The target was a phosphate acyltransferase from Clostridium, possibly a single domain of the enzyme. Its site combined a largely helical surface with a short strand and neighbouring loops. The binder was a 115-residue nanobody, numbered here sequentially along its chain rather than by an antibody scheme.

Target sequence: MDLMKSLWEKAKSDKKKIVLAEGEEERNIEGCSKILKNELAHMILIGNKEKINETAKKLNVSIDRAEIIDPQTSEKVSTNTKEFYELRKHKGVTMEKAEQIVKDPIYFATMMVKMKDADGLVSG

Starting nanobody: EVQLVESGGGLVQTGDSLRLSCAASGSDLDLYIFAWFRQAPGKQRELVARVTIFGITNYADFAKVRFTISRDTAKQTVYLQMSSLRPEDTAVYYCAVQLLKDEYWGQGTQVTVSS

Computed backbone of the complex, before any changes:
Amino acid sequence: MDLMKSLWEKAKSDKKKIVLAEGEEERNIEGCSKILKNELAHMILIGNKEKINETAKKLNVSIDRAEIIDPQTSEKVSTNTKEFYELRKHKGVTMEKAEQIVKDPIYFATMMVKMKDADGLVSG
Amino acid sequence: EVQLVESGGGLVQTGDSLRLSCAASGSDLDLYIFAWFRQAPGKQRELVARVTIFGITNYADFAKVRFTISRDTAKQTVYLQMSSLRPEDTAVYYCAVQLLKDEYWGQGTQVTVSS
């Protein structure tokens, strides 16, 4: 079916960046592997890199092409903190509290989408 | 101190629609993530939908097509629009909010879908 092949190739040629906020979750790691195998999106897993890789090995799935970002130590923490603070300082949020908030995996992933470092978010 | 009050539940028939509401009081919840969860009898509580502080939404697979989460920041209210309801959607639906270690839950609203 030429139309179906064309739609499939278009999806592969315009891959979205999807961030998985709970990247240490087994279900999310399994889902990530499946999406990468089918070349459906660029995948970003939020969590501890060692724990994520250990879990992937335990599950016998590959996530080698996924980006792994630790929300506690990422270079993006500084930028995310600054932007969150600017957007929410009118609510009495301090820079220190903003940093605490953006290090939470769901908030970290939210900031990535807000900052256009990712196109979409999955949490859950 | 945050209090969440769910409403809009009830007994409906297969194929019906319902809109659940969650009214928040006691604090400004602008920074909070809002979520709907449900718990059917004898089953574990499961996520239905989540909306973050910038309106970014996330849905469980069973909810993606039939349910829509939204929030009204001015009213500090979150909604769950449920359509094409089925008997397996029968559950107590809970509203929840989260910021860091702060987590608040409503008491739930019963949704019962008869065949």

Nothing was tested at the bench, so every structure and every change in binding below came from computation.

At the start, the nanobody's CDR1 lay near target Phe84, Lys91 and Tyr107. CDR2 reached from the helices to the strand at target Leu121 and Val122, and CDR3 sat beside target Ile101 and Tyr107. Mutations always refer to the binder, and each round was built on and compared with the best design so far.

## Round 1: N58L

Binder Asn58, in CDR2, rested against target Val122 and Ser123 and hydrogen-bonded to the Ser123 backbone. Replacing it with leucine left predicted binding about the same, and asparagine stayed. Leu58 touched target Leu121, Val122 and Ser123, but its own hydrogen bond was gone, as was the one from binder Arg50 to Ser123. The added nonpolar contact may have roughly offset those losses.

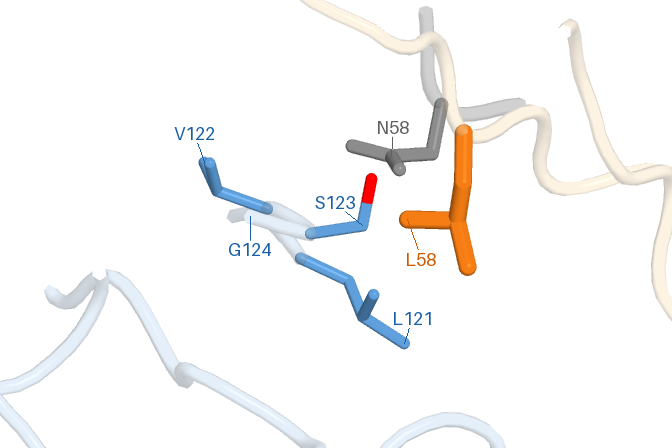
N58L beside target Leu121, Val122, Ser123 and Gly124, with the old side chain gray, the new one orange and target residues blue. Here and below, any dashes link polar atoms that lie close in one sampled model; a bond that most other predictions lack is treated as absent in the text.

## Round 2: R50K

Arg50, also in CDR2, donated a hydrogen bond to target Ser123. The lysine variant was a poorer predicted binder and was dropped. Lys50 still bonded to Ser123, but binder Asn58 lost its backbone hydrogen bond there and binder Asp30 left target Lys91. Positive charge alone was apparently not enough, and arginine's longer, broader side chain may have supported the surrounding contacts better.

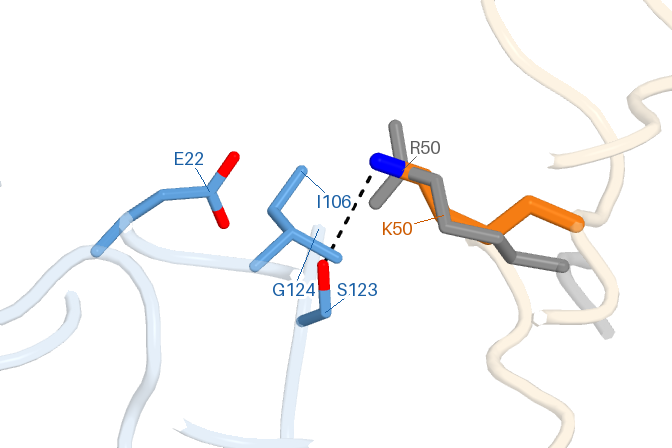
R50K with target Glu22, Ile106, Ser123 and Gly124.

## Round 3: T57V

Thr57 of CDR2 only grazed target Leu121. Valine, which has a methyl in place of the hydroxyl, weakened predicted binding and was not kept. It grazed Leu121 just as lightly, so the contacts offered no explanation.

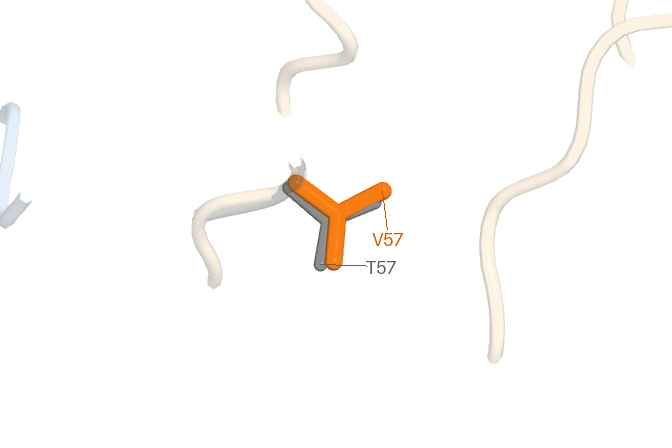
T57V, with no target residue near enough to be drawn.

## Round 4: I33Q

In CDR1, Ile33 lay against target Ile106 and Tyr107, with a backbone hydrogen bond to the tyrosine. Predicted binding was weaker with glutamine, so isoleucine remained. The variant could not be placed reliably on the target. A polar amide was probably a poor partner for these largely nonpolar side chains.

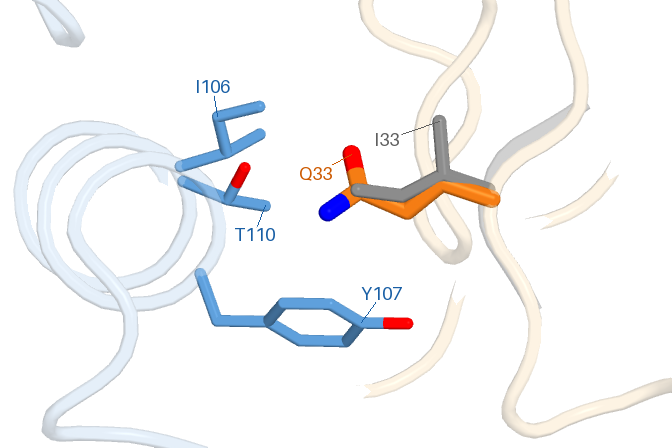
I33Q near target Ile106, Tyr107 and Thr110.

## Round 5: D28W

Asp28 of CDR1 touched target Lys91 and formed a salt bridge with it. Tryptophan made a much poorer predicted binder and was discarded. No dependable pose emerged, but the mutation removed the lysine's charge partner and added a bulky ring, and either could have contributed.

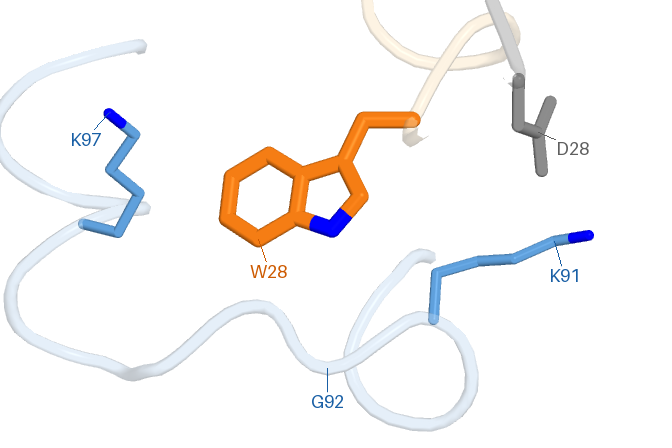
D28W near target Lys91, Gly92 and Lys97.

## Round 6: L31K/L100I

Leu31 of CDR1 nestled among target Phe84, Arg88 and Val93, with a backbone hydrogen bond to Tyr107. Leu100 of CDR3 touched target Gln100 and Ile101. Together the mutations weakened predicted binding sharply, and neither was kept. The binding arrangement became uncertain. Lysine beside target Arg88 and a nonpolar patch was a plausible liability, although its effect could not be separated from the isoleucine's.

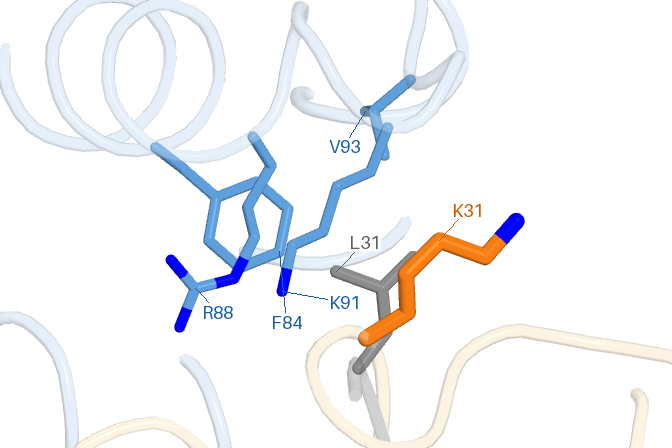
L31K with target Phe84, Arg88, Lys91 and Val93.

## Round 7: L31F/Q98L

Binder Leu31, next to target Phe84, Arg88 and Val93, became phenylalanine. Gln98 of CDR3, which had a backbone hydrogen bond with target Tyr107, became leucine. This pair was a far poorer predicted binder and was set aside, with no trustworthy pose to inspect. The ring may have crowded the space that leucine filled, or losing glutamine may have disturbed CDR3.

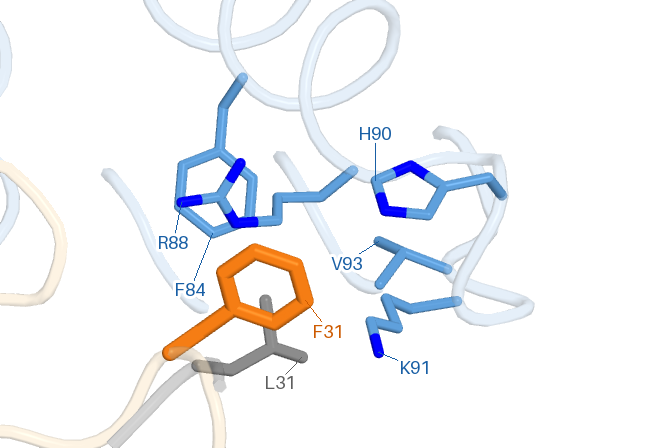
L31F, laid onto the earlier design's pose, with target Phe84, Arg88, His90, Lys91 and Val93.

## Round 8: F54E/L100F

Phe54 of CDR2 sat in a pocket lined by target Leu87, Arg88, Thr110, Met111 and Lys114, while binder Leu100 lay on target Gln100 and Ile101. Predicted binding fell steeply with the double mutation, which was rejected. The complex could not be modelled with confidence. Burying glutamate in place of a ring would probably be costly, but the larger residue at position 100 might also have mattered.

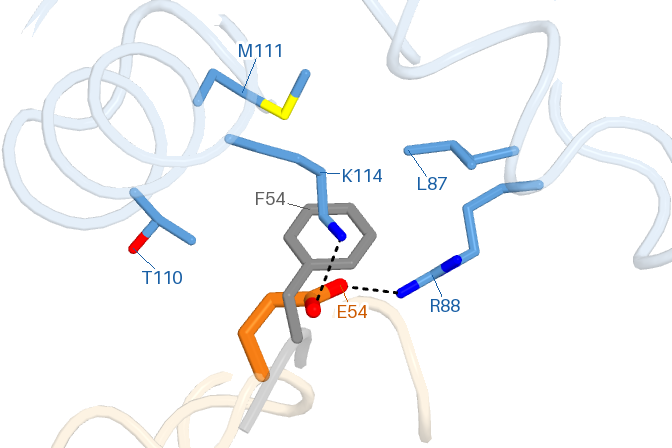
F54E among target Leu87, Arg88, Thr110, Met111 and Lys114.

## Round 9: F54I

Here binder Phe54 alone was changed, in its pocket between target Leu87 and Met111. With isoleucine, predicted binding was far weaker, and phenylalanine was retained. There was no reliable pose. Since isoleucine is also hydrophobic, the pocket seemed to need the size or flat shape of the ring.

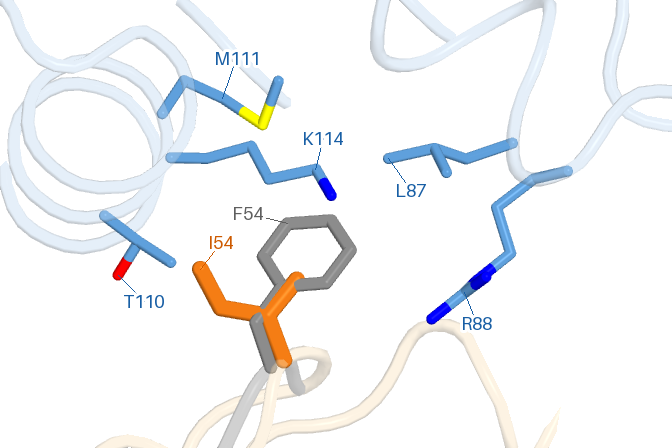
F54I with target Leu87, Arg88, Thr110, Met111 and Lys114.

## Round 10: T52F

Thr52 of CDR2 touched target Thr110. Phenylalanine gave a better predicted binder, which became the best design so far. The ring reached target Ile106, Leu121 and Ser123, probably filling space between helix and strand that threonine had left open.

Other contacts shifted too. Binder Arg50 and Asn58 gained hydrogen bonds to the target backbone at Ser123 and Leu121 respectively, and binder Leu100 met target Asp104. Binder Ile33 lost its hydrogen bond, Asp30 left target Lys91, and Phe54 left target Thr110.

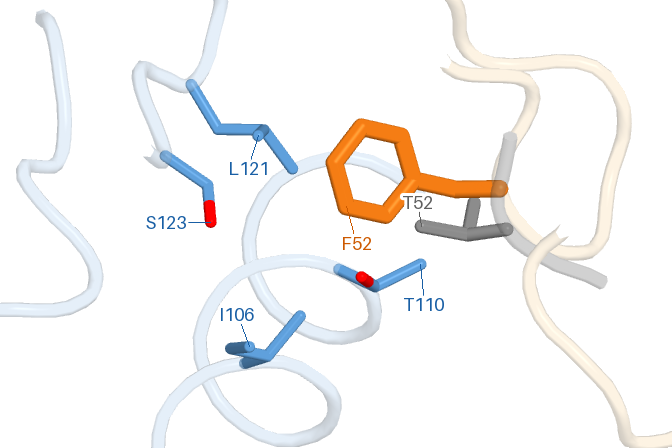
T52F with target Ile106, Thr110, Leu121 and Ser123.

## Round 11: I53T

In the design now carrying T52F, Ile53 of CDR2 leaned on target Phe84 and Tyr107. Threonine weakened predicted binding and was not adopted. It kept Tyr107 and hydrogen-bonded to target Arg88, but lost Phe84. Binder Asp28 gained contact with target Lys91, while binder Ile56 and Asn58 lost their links to target Leu121. The new hydrogen bond apparently did not repay the lost nonpolar packing.

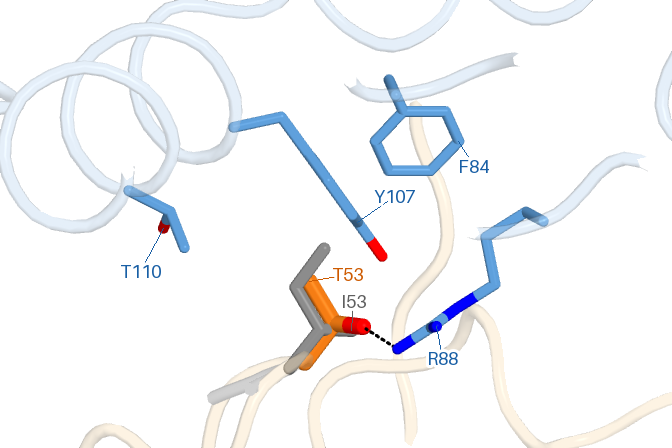
I53T beside target Phe84, Arg88, Tyr107 and Thr110.

## Round 12: R50Y/L100H

Binder Arg50 hydrogen-bonded to the backbone of target Ser123, and binder Leu100 touched target Gln100, Ile101 and Asp104. The variant carrying tyrosine and histidine was a much poorer predicted binder and went no further. Its placement was uncertain. Either losing arginine's hydrogen-bonding group or putting a polar ring against target Ile101 could have been responsible.

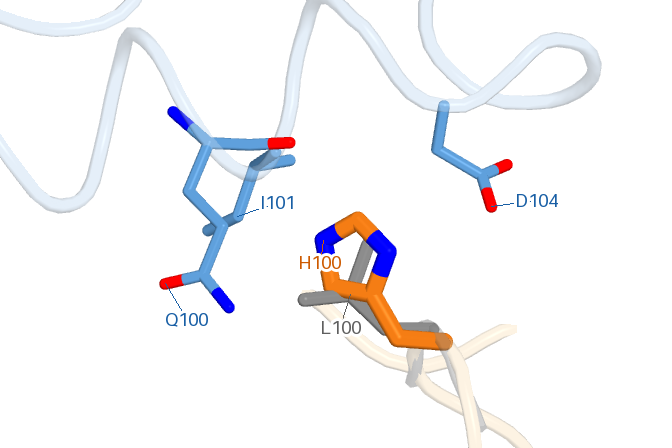
L100H, laid onto the earlier design's pose, with target Gln100, Ile101 and Asp104.

## Round 13: F54E

Binder Phe54 now contacted target Phe84, Leu87, Arg88, Met111 and Lys114. Glutamate, this time alone, made predicted binding far weaker and was discarded. No credible pose was found. Although arginine and lysine bordered the pocket, it apparently favored a large nonpolar ring over an opposite charge, in keeping with the isoleucine result.

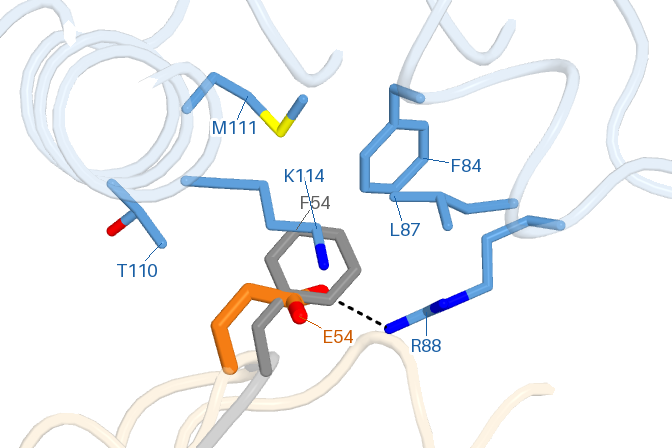
F54E with target Phe84, Leu87, Arg88, Thr110, Met111 and Lys114.

## Round 14: I53F/L100S

Binder Ile53 lay against target Phe84 and Tyr107, and binder Leu100 against target Gln100, Ile101 and Asp104. Changing both produced a far poorer predicted binder, so both stayed as they were. With the pose in doubt, the cause could have been crowding by phenylalanine, lost packing with the small serine, or both.

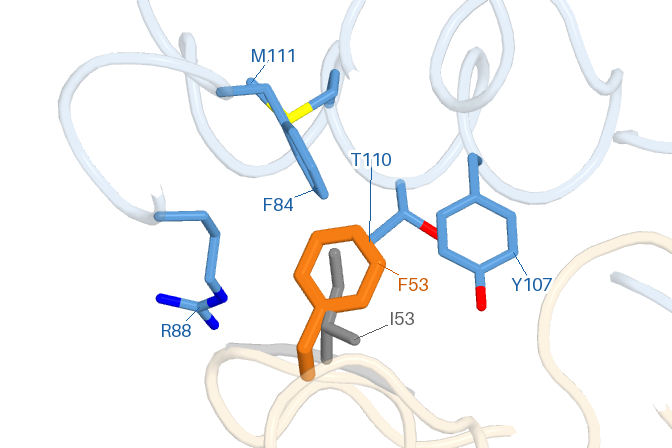
I53F near target Phe84, Arg88, Tyr107, Thr110 and Met111.

## Round 15: I53L

Binder Ile53, still beside target Phe84 and Tyr107, was exchanged for its isomer leucine. Predicted binding was stronger, and I53L joined T52F in the best design so far. Leu53 touched the same aromatic residues, while binder Phe54 regained target Thr110 and binder Leu100 gained target Tyr107. Leucine branches farther from the backbone, which may have let its neighbours settle more closely while preserving the nonpolar contact that threonine had lost.

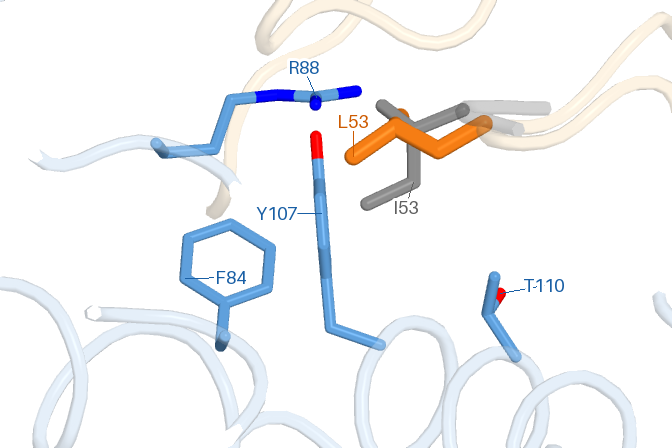
I53L with target Phe84, Arg88, Tyr107 and Thr110.

## Round 16: N58L/L99F

Binder Asn58 hydrogen-bonded to the target backbone at Leu121 and Ser123, and Leu99 of CDR3 rested on target Ile101 and Tyr107. The double mutant was a better predicted binder, and both mutations were carried forward.

Leu58 traded those hydrogen bonds for packing against target Val122 and Ser123. Phe99 kept the leucine's partners and also reached target Lys97. Binder Lys101 gained a salt bridge to target Asp104, while binder Leu100 left target Gln100. Broader nonpolar contact and the new charge pair plausibly helped. N58L alone had made little difference in round 1, but that was in a different background, so neither mutation could take sole credit.

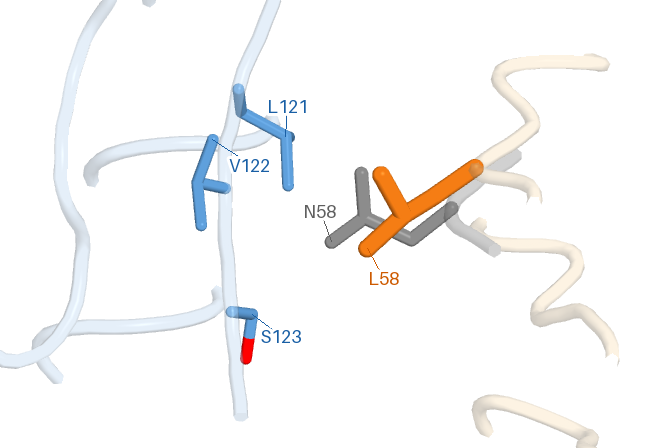
N58L beside target Leu121, Val122 and Ser123.

## Round 17: I33V/F34M

In CDR1, Ile33 touched target Tyr107, whereas Phe34 had no consistent contact with the target. Predicted binding was essentially unchanged by the pair, which was not kept. Val33 only brushed target Ile106 and Tyr107, Met34 made no lasting contact, and binder Ile56 lost target Thr110. Position 33 seemed to tolerate a smaller nonpolar residue more readily than it had glutamine.

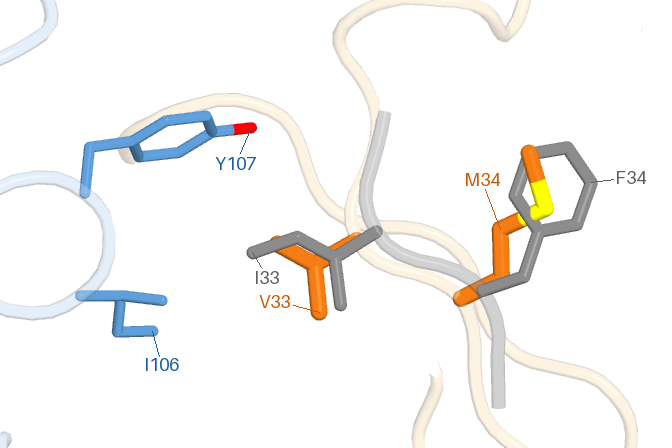
I33V/F34M, with target Ile106 and Tyr107.

## The final design

The best design overall came from round 16 and carried T52F/I53L/N58L/L99F. It was a far better predicted binder than the starting nanobody, and its interface was modelled with confidence.

Final nanobody: EVQLVESGGGLVQTGDSLRLSCAASGSDLDLYIFAWFRQAPGKQRELVARVFLFGITLYADFAKVRFTISRDTAKQTVYLQMSSLRPEDTAVYYCAVQFLKDEYWGQGTQVTVSS

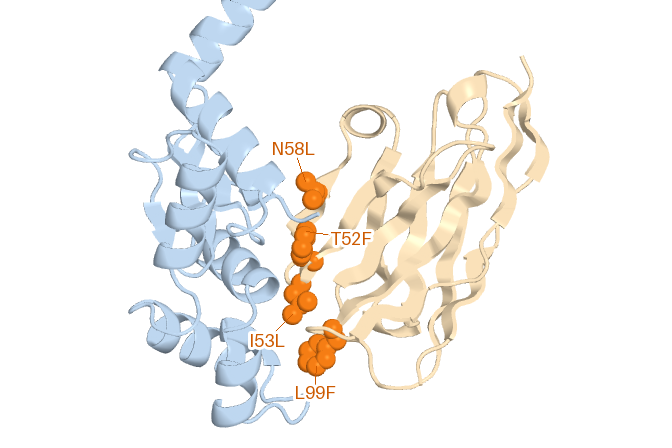
The whole final complex, with the target pale blue, the binder pale orange and the side chains that differ from the start as orange spheres.

## What the target wants

The predictions favored a largely hydrophobic interface led by CDR2. Binder position 54 needed its phenylalanine in the pocket around target Leu87 and Met111. Position 52 did better with a ring spanning target Ile106 and Leu121, and position 53 with leucine against target Phe84 and Tyr107.

Tyr107 was the target's hub, also meeting binder Leu31, Ile33, Gln98, Phe99 and Leu100. Leucine at 58 and phenylalanine at 99 were favored as a pair. Every variant that altered binder Leu31 or Leu100 was a much poorer predicted binder, though each carried another mutation as well.

Polar contacts bordered this core. Binder Arg50, preferred over lysine, ended up bonded to the backbone of target Gly124. Binder Lys101 paired with target Asp104, and target Lys91 had an aspartate partner, binder Asp28 at first and Asp30 in the end.

The predictions argued against polar side chains at binder positions 33 and 53, glutamate or a smaller aliphatic residue at 54, tryptophan at 28 and valine at 57. They favored nonpolar side chains matched in size and shape to each pocket, with the charged partners around the rim preserved.